The target is a bacterial SnoaL-like domain-containing protein.

Target sequence: MTESDFKEWLEKYLRPQEQRSADKIKEIFAEDGVYWWGPYGEPRQGVNAIYEHHRNALSHQEDIHYSYEILATTEAYGLARFYLKIKDHNPGAPNRYEGIFMVHLNEENKCTLFEEWYNFTTVDE

Starting nanobody, numbered sequentially rather than by an antibody scheme: EVQLVESGGGLVQAGGSLRLSCVASGISTLSPFMAWYRQPPGNERDWVATIIYDRTRYADSVKGRFTVSRDNAKNTLYLQMNSLEPEDTATYYCWDYDDNIWGQGTLVTVSS

In silico complex, binder last:
Amino acid sequence: MTESDFKEWLEKYLRPQEQRSADKIKEIFAEDGVYWWGPYGEPRQGVNAIYEHHRNALSHQEDIHYSYEILATTEAYGLARFYLKIKDHNPGAPNRYEGIFMVHLNEENKCTLFEEWYNFTTVDE
Amino acid sequence: EVQLVESGGGLVQAGGSLRLSCVASGISTLSPFMAWYRQPPGNERDWVATIIYDRTRYADSVKGRFTVSRDNAKNTLYLQMNSLEPEDTATYYCWDYDDNIWGQGTLVTVSS
Repeated sequence: MTESDFKEWLEKYLRPQEQRSADKIKEIFAEDGVYWWGPYGEPRQGVNAIYEHHRNALSHQEDIHYSYEILATTEAYGLARFYLKIKDHNPGAPNRYEGIFMVHLNEENKCTLFEEWYNFTTVDE
Repeated sequence: EVQLVESGGGLVQAGGSLRLSCVASGISTLSPFMAWYRQPPGNERDWVATIIYDRTRYADSVKGRFTVSRDNAKNTLYLQMNSLEPEDTATYYCWDYDDNIWGQGTLVTVSS
């Protein structure tokens, strides 16, 4: 993939979430896409499961802000370092995240495999 | 559907101990991000403890007395409560961050 295609995909992935919307998920993930949000959990398989996962997480978050740096692109995947600030509805939940996205895109620029690794903390505001 | 069921609540005298369990069903592996909250009678729901992967955090009021842990083979989240005080009286709930679901709660009553 090109860096430009990866950046466009990341914008379509991240900016709707800042508006608490998962609506773009079904447009940018392949129907049989796979989403890994942690090393222990069961991956979300298929675009509908990926959509529901994001919608459920967004339902308790607000004031969402993402930034990122593209680290690399290859033929198969792109790597980005991300930073996330949120306000969670539930006290004590993490409100700062940083980590890595690894994103595989097909020829239609839809994600077929998404993996993330992250650190987190809670900052009093 | 993912469901959370708490158990292990009951009546205990001050200074006693209880272990609460939260069993997840409808999923093969417990969510990495789980938390315990409690609601004292007539009050708002308060945060108690969080576990994210292996990292734990506690409210100041319970630090040193309560321990959150998980057993992924049993899809179970635990809250070990030691040195219980009457102020710990509440309905205790577990929360799954990624699915945004809550258990039904288990009542803990600590008598003097």

All structures and binding effects here are model predictions, not experimental findings.

## Arg57Gln/Asn100Asp

The binder's Arg57, in CDR2, hydrogen-bonds to target Thr122, while Asn100, in CDR3, hydrogen-bonds to target Ser59 and packs against His60. What happens with Arg57Gln/Asn100Asp?

Computed binding goes down. Asp100 keeps the asparagine's contacts, but Gln57 only grazes target Phe120, Thr121 and Thr122. Either the lost hydrogen bond or the shift in charge could be responsible.

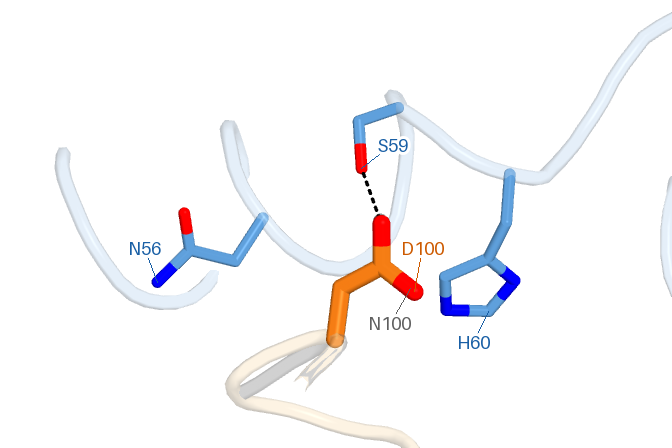
Asn100Asp beside target Asn56, Ser59 and His60, with the old side chain gray, the new one orange and target residues blue. Here and below, any dashes link polar atoms that lie close in one sampled model; the description keeps to bonds found in a majority of the models.

## Asp54Gly/Asn100Ile

Asp54, in the binder's CDR2, just brushes target Tyr40. How does Asp54Gly/Asn100Ile fare, given that it also replaces the polar partner of target Ser59?

It underperforms badly in silico, and no reliable pose emerges. Isoleucine's side chain cannot hydrogen-bond and glycine may loosen the loop, but their effects cannot be separated.

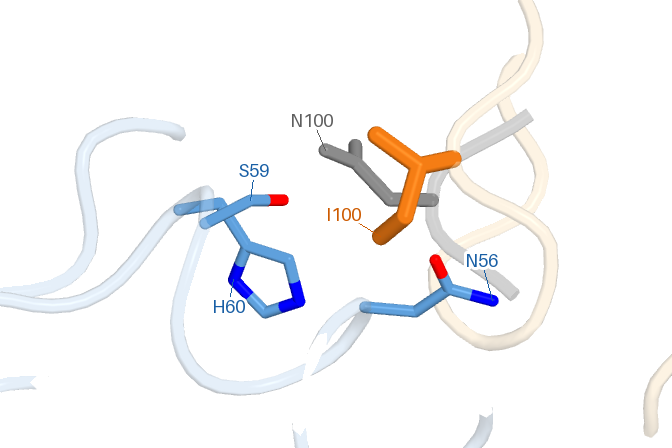
Asn100Ile with target Asn56, Ser59 and His60.

## Thr50Lys/Arg55His

In CDR2, Thr50 has no lasting target contact, and Arg55 lies against target Phe120. Is there room for Thr50Lys/Arg55His?

The predicted effect is strongly negative, with no dependable placement of the binder. A long, charged lysine might crowd the base of the loop, though histidine could also contribute.

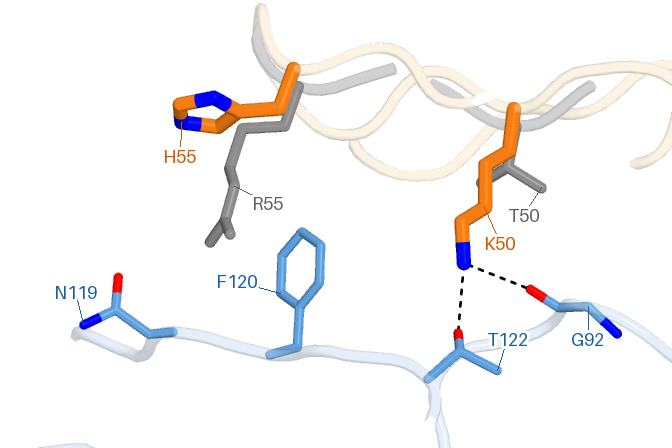
Thr50Lys/Arg55His near target Gly92, Asn119, Phe120 and Thr122.

## Tyr97Phe

The binder's Tyr97, in CDR3, packs against target His60 and hydrogen-bonds to it through the backbone. It also hydrogen-bonds to Gln61 and the target's own Tyr97. Does Tyr97Phe, which removes only the hydroxyl, matter?

Computed binding drops sharply, and the pose becomes uncertain. Since the ring remains, the hydroxyl's hydrogen bonds probably anchor this loop.

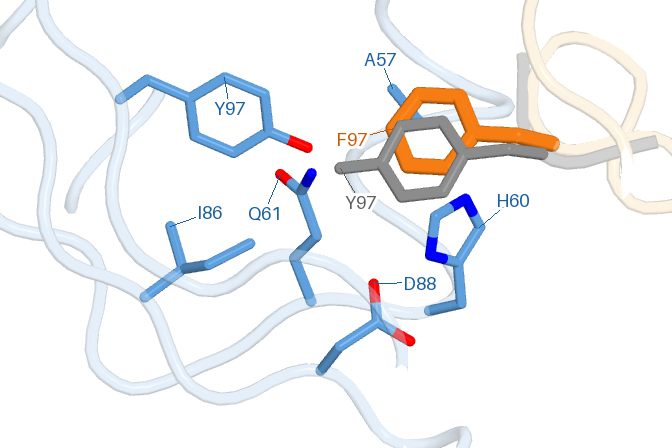
Tyr97Phe among target Ala57, His60, Gln61, Ile86, Asp88 and Tyr97.

## Tyr97His/Asn100Gln

Binder Tyr97 and Asn100 both rest on target His60 and hydrogen-bond nearby. Can Tyr97His/Asn100Gln do the same with different polar side chains?

The design falls far below the incumbent in silico and finds no convincing pose. Histidine is shorter than tyrosine and glutamine longer than asparagine, so either may misplace its hydrogen-bonding atoms.

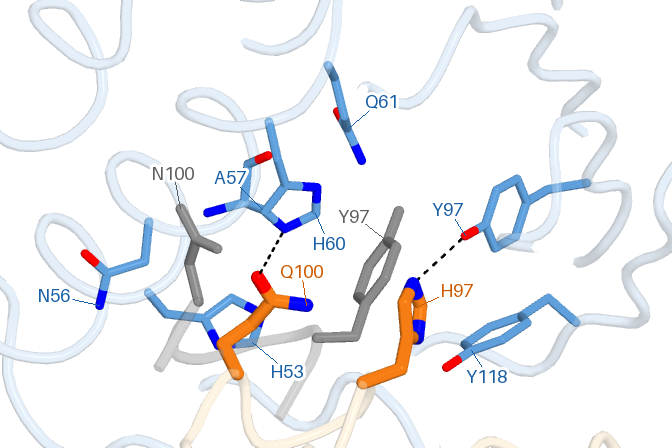
Tyr97His/Asn100Gln with target His53, Asn56, Ala57, His60, Gln61, Tyr97 and Tyr118.

## Asn100Leu

What about Asn100Leu alone, which puts a similarly sized hydrocarbon where the binder's amide meets target Ser59 and His60?

The predicted effect is large and negative, and the binder cannot be placed with confidence. This position seems to need a short polar group: of its replacements, only aspartate has appeared in a design that kept these contacts.

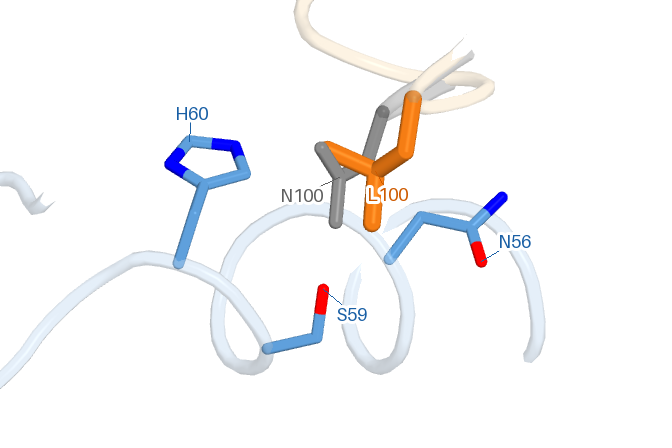
Asn100Leu beside target Asn56, Ser59 and His60.

## Tyr53Leu

Tyr53, in CDR2, hydrogen-bonds to the backbone of target Trp37 and packs against Gly38, Pro39, Tyr40 and Tyr118. What does Tyr53Leu do?

Computed binding is essentially unchanged, and the starting design remains the incumbent. Leu53 touches only target Pro39 and Tyr40, so the tyrosine's other contacts apparently bring little net benefit.

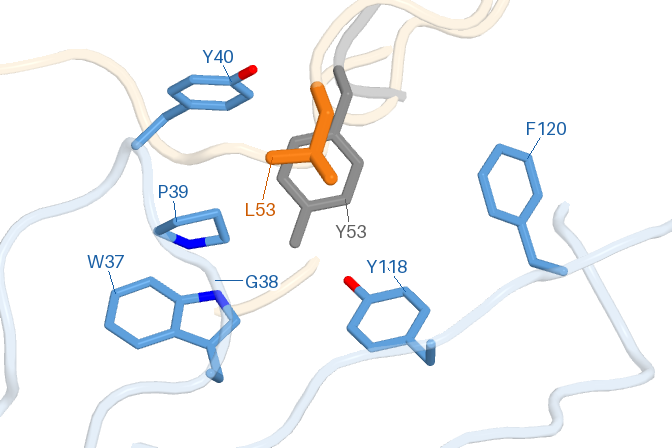
Tyr53Leu against target Trp37, Gly38, Pro39, Tyr40, Tyr118 and Phe120.

## Phe33Trp/Tyr53Gly

Phe33, in CDR1, sits against target Pro94, while binder Tyr53 covers the target's Trp37–Tyr40 loop. What follows when Phe33Trp/Tyr53Gly enlarges one ring and removes the other?

The design underperforms in silico, leaving its pose unresolved. Tryptophan may be too bulky, or this CDR2 may need some side chain at 53; the pair cannot tell us which.

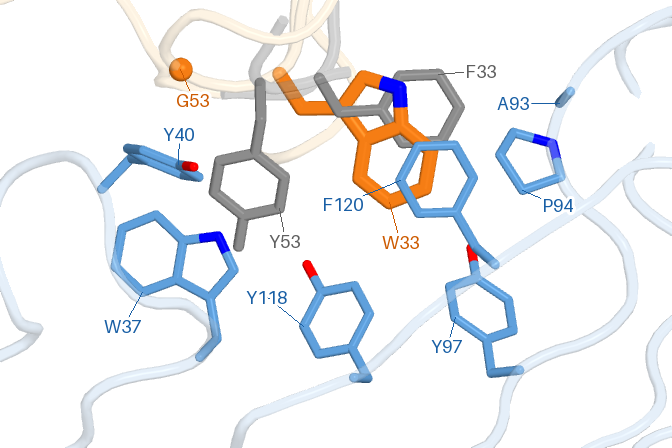
Phe33Trp/Tyr53Gly with target Trp37, Tyr40, Ala93, Pro94, Tyr97, Tyr118 and Phe120.

## Asp99Gly

Asp99, in CDR3, forms a salt bridge with target Arg44. How does the binder respond to Asp99Gly?

The modelled interface deteriorates. Gly99 merely skims target Asn56. Binder Asp98 takes over the salt bridge and hydrogen-bonds to target His53, and binder Phe33 reaches target Trp37, yet this rearrangement apparently falls short of replacing the acid at 99.

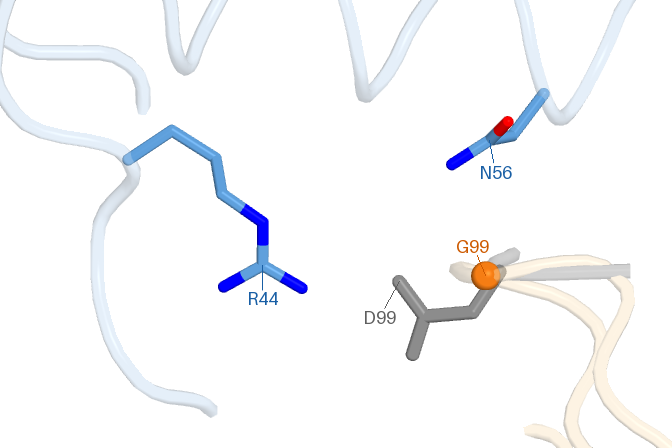
Asp99Gly near target Arg44 and Asn56.

## Ile52Phe/Arg55Pro

Both Ile52 and Arg55 of CDR2 lean on target Phe120. Where does Ile52Phe/Arg55Pro take the design?

Computed binding goes up, and this design becomes the incumbent. Phe52 packs against target Tyr118 as well as Phe120, and binder Phe33 now reaches Phe120 too. Pro55 has no persistent contact, and binder Tyr53 loses its bond to the target Trp37 backbone. A ring plausibly suits this aromatic patch, though proline may also help by stiffening the loop.

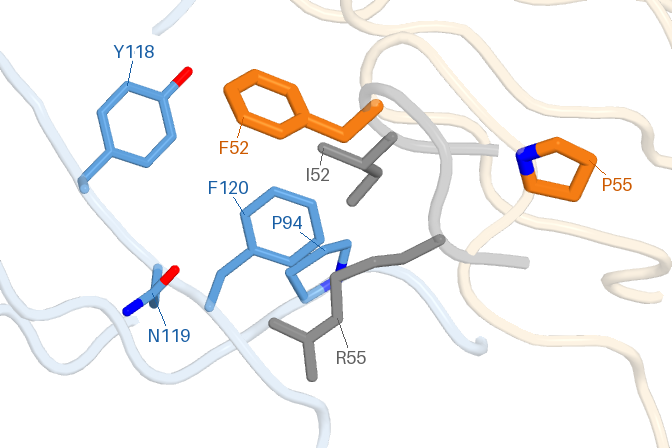
Ile52Phe/Arg55Pro with target Pro94, Tyr118, Asn119 and Phe120.

## Tyr53Gly

In the new incumbent, Tyr53 packs against target Gly38, Pro39 and Tyr40. What does Tyr53Gly do by itself in this setting?

The predicted effect is positive, and the substitution is carried forward. Gly53 hardly touches target Pro39 and Tyr40, but Pro32 of CDR1 now settles against target Gly38, Pro39 and Gly41. Removing the ring seems to let the binder sit closer. The earlier decline with this glycine may reflect the accompanying tryptophan or the different CDR2.

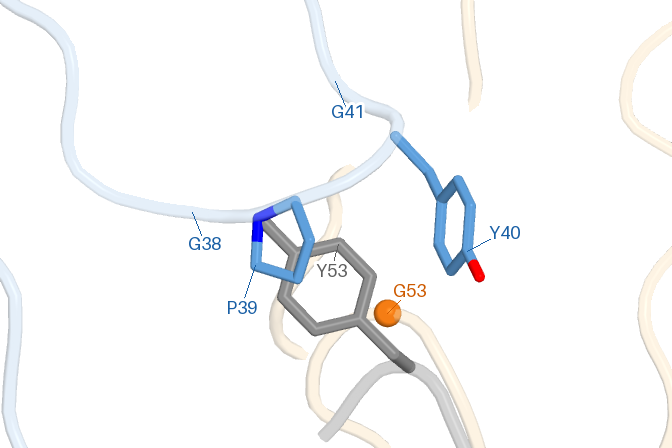
Tyr53Gly beside target Gly38, Pro39, Tyr40 and Gly41.

## Phe33Pro/Asp99Tyr

Binder Phe33 now packs against target Pro94, Tyr97 and Phe120, and Asp99 still pairs with target Arg44. How does Phe33Pro/Asp99Tyr compare?

The modelled interface deteriorates severely. Pro33 holds no stable contact, and neighbouring Pro32 leaves target Trp37, Gly38 and Pro39. Tyr99 packs and hydrogen-bonds with Arg44 but offers no opposite charge. A distorted CDR1 and the missing salt bridge are both plausible causes.

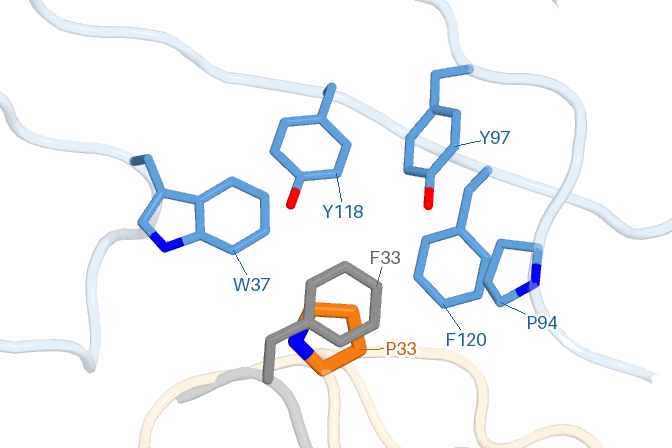
Phe33Pro with target Trp37, Pro94, Tyr97, Tyr118 and Phe120.

## Thr29Ser

Thr29, in the incumbent's CDR1, hydrogen-bonds to target Glu42. Thr29Ser keeps the hydroxyl and drops a methyl group, so what should we expect?

Computed binding goes down steeply. Ser29 scarcely reaches Glu42, and binder Pro32 loses target Gly38, Pro39 and Gly41. Threonine's branch probably orients the hydroxyl and helps hold CDR1 in shape.

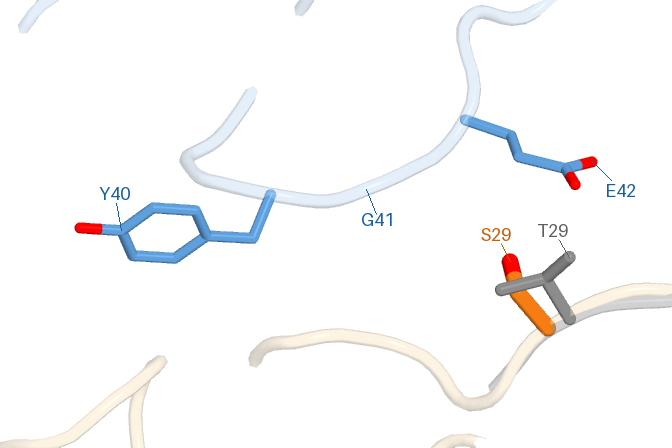
Thr29Ser near target Tyr40, Gly41 and Glu42.

## Tyr97Glu/Asp98Lys

Binder Tyr97 engages target His60, Gln61 and Tyr97, while Asp98 hydrogen-bonds to target Trp37 and packs against it and His53. How does CDR3 take the new charges of Tyr97Glu/Asp98Lys?

The design underperforms by a wide margin in silico. Glu97 keeps the His60 contacts but loses the other hydrogen bonds and lies near target Asp88, which likely repels it. Lys98 keeps the packing without the hydrogen bond, and binder Phe52 slips off target Gly38. Both substitutions may contribute.

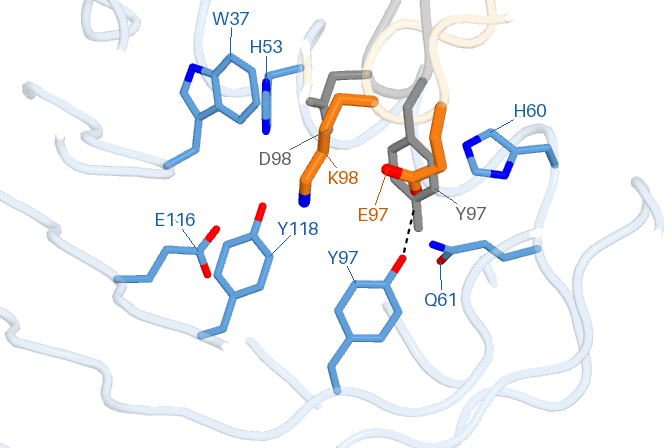
Tyr97Glu/Asp98Lys among target Trp37, His53, His60, Gln61, Tyr97, Glu116 and Tyr118.

## Ser28Tyr/Phe52Asn

Ser28, in CDR1, now only brushes target Glu42, whereas binder Phe52 spans target Gly38, Pro39, Tyr118 and Phe120. What comes of Ser28Tyr/Phe52Asn?

The predicted effect is heavily negative. Tyr28 finds no regular partner. Asn52 hydrogen-bonds to Tyr118 and still touches Phe120, but leaves Gly38 and Pro39, and binder Pro32 also loses Gly38. A small amide is probably a poor exchange for broad nonpolar packing, although the tyrosine may share the blame.

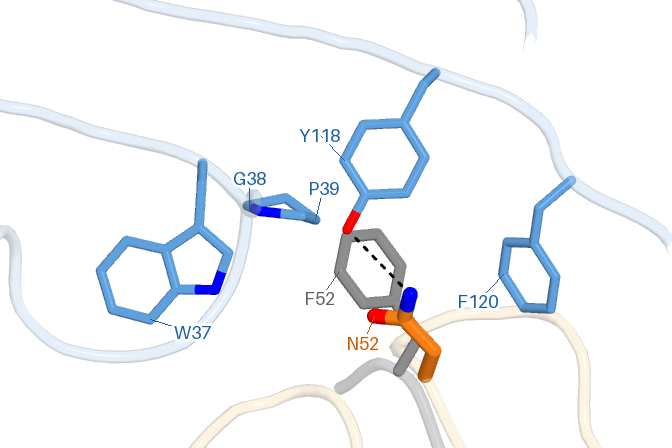
Phe52Asn with target Trp37, Gly38, Pro39, Tyr118 and Phe120.

## Phe33Met/Arg57Gly

Binder Phe33 rests on target Pro94, Tyr97 and Phe120, and Arg57 now packs against target Thr121. What is the effect of Phe33Met/Arg57Gly?

The modelled interface improves, giving a new incumbent. Met33 retains Pro94 and Phe120, Gly57 makes no consistent contact, and binder Thr56 comes to lie against Phe120. Flexible methionine may fit more easily, or losing arginine may let CDR2 settle; neither can be credited alone.

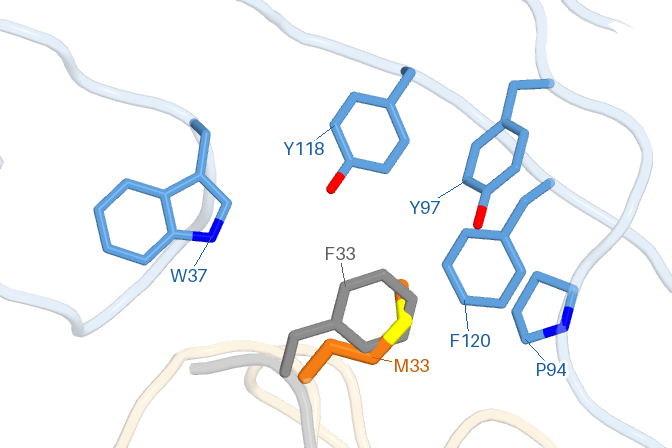
Phe33Met with target Trp37, Pro94, Tyr97, Tyr118 and Phe120.

## What the target wants

The best design carries Phe33Met/Ile52Phe/Tyr53Gly/Arg55Pro/Arg57Gly. It far outperforms the start in silico, with a confidently predicted interface.

Final sequence: EVQLVESGGGLVQAGGSLRLSCVASGISTLSPMMAWYRQPPGNERDWVATIFGDPTGYADSVKGRFTVSRDNAKNTLYLQMNSLEPEDTATYYCWDYDDNIWGQGTLVTVSS

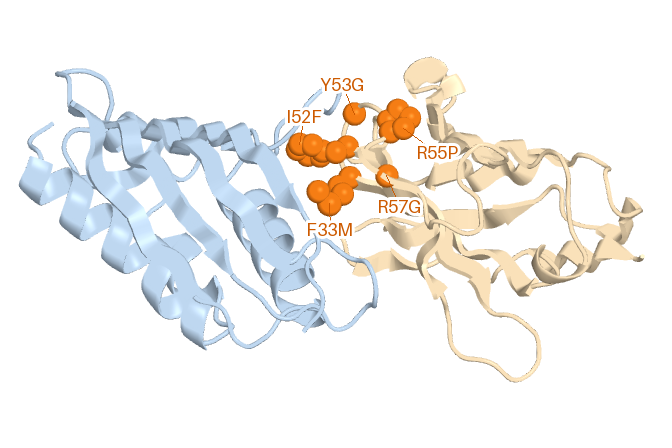
The final complex, with the target pale blue, the binder pale orange and side chains that differ from the start as orange spheres.

In CDR3, the predictions favor precise polar chemistry: tyrosine at 97 for target His60, Gln61 and Tyr97, an acid at 99 for target Arg44, and asparagine at 100 for target Ser59. Binder Asp98 meets target Trp37 and His53. Binder Tyr37, Trp47, Trp95 and Trp102 cover the target's Asn90–Ala93 loop, though none was varied.

Around target Pro94, Tyr118 and Phe120, they favor nonpolar packing, with phenylalanine at 52 and methionine or phenylalanine at 33. Alongside Phe52 and Pro55, glycine at 53 appears to let binder Pro32 lie against the target's Trp37–Gly41 loop, supported by Thr29.

They argue against removing the hydroxyl at 97, the methyl at 29 or the charge at 99, and against a hydrophobic residue at 100. Less certainly, because these came in pairs, they disfavor an acid at 97, lysine at 50 or 98, a small polar residue at 52, and proline or tryptophan at 33.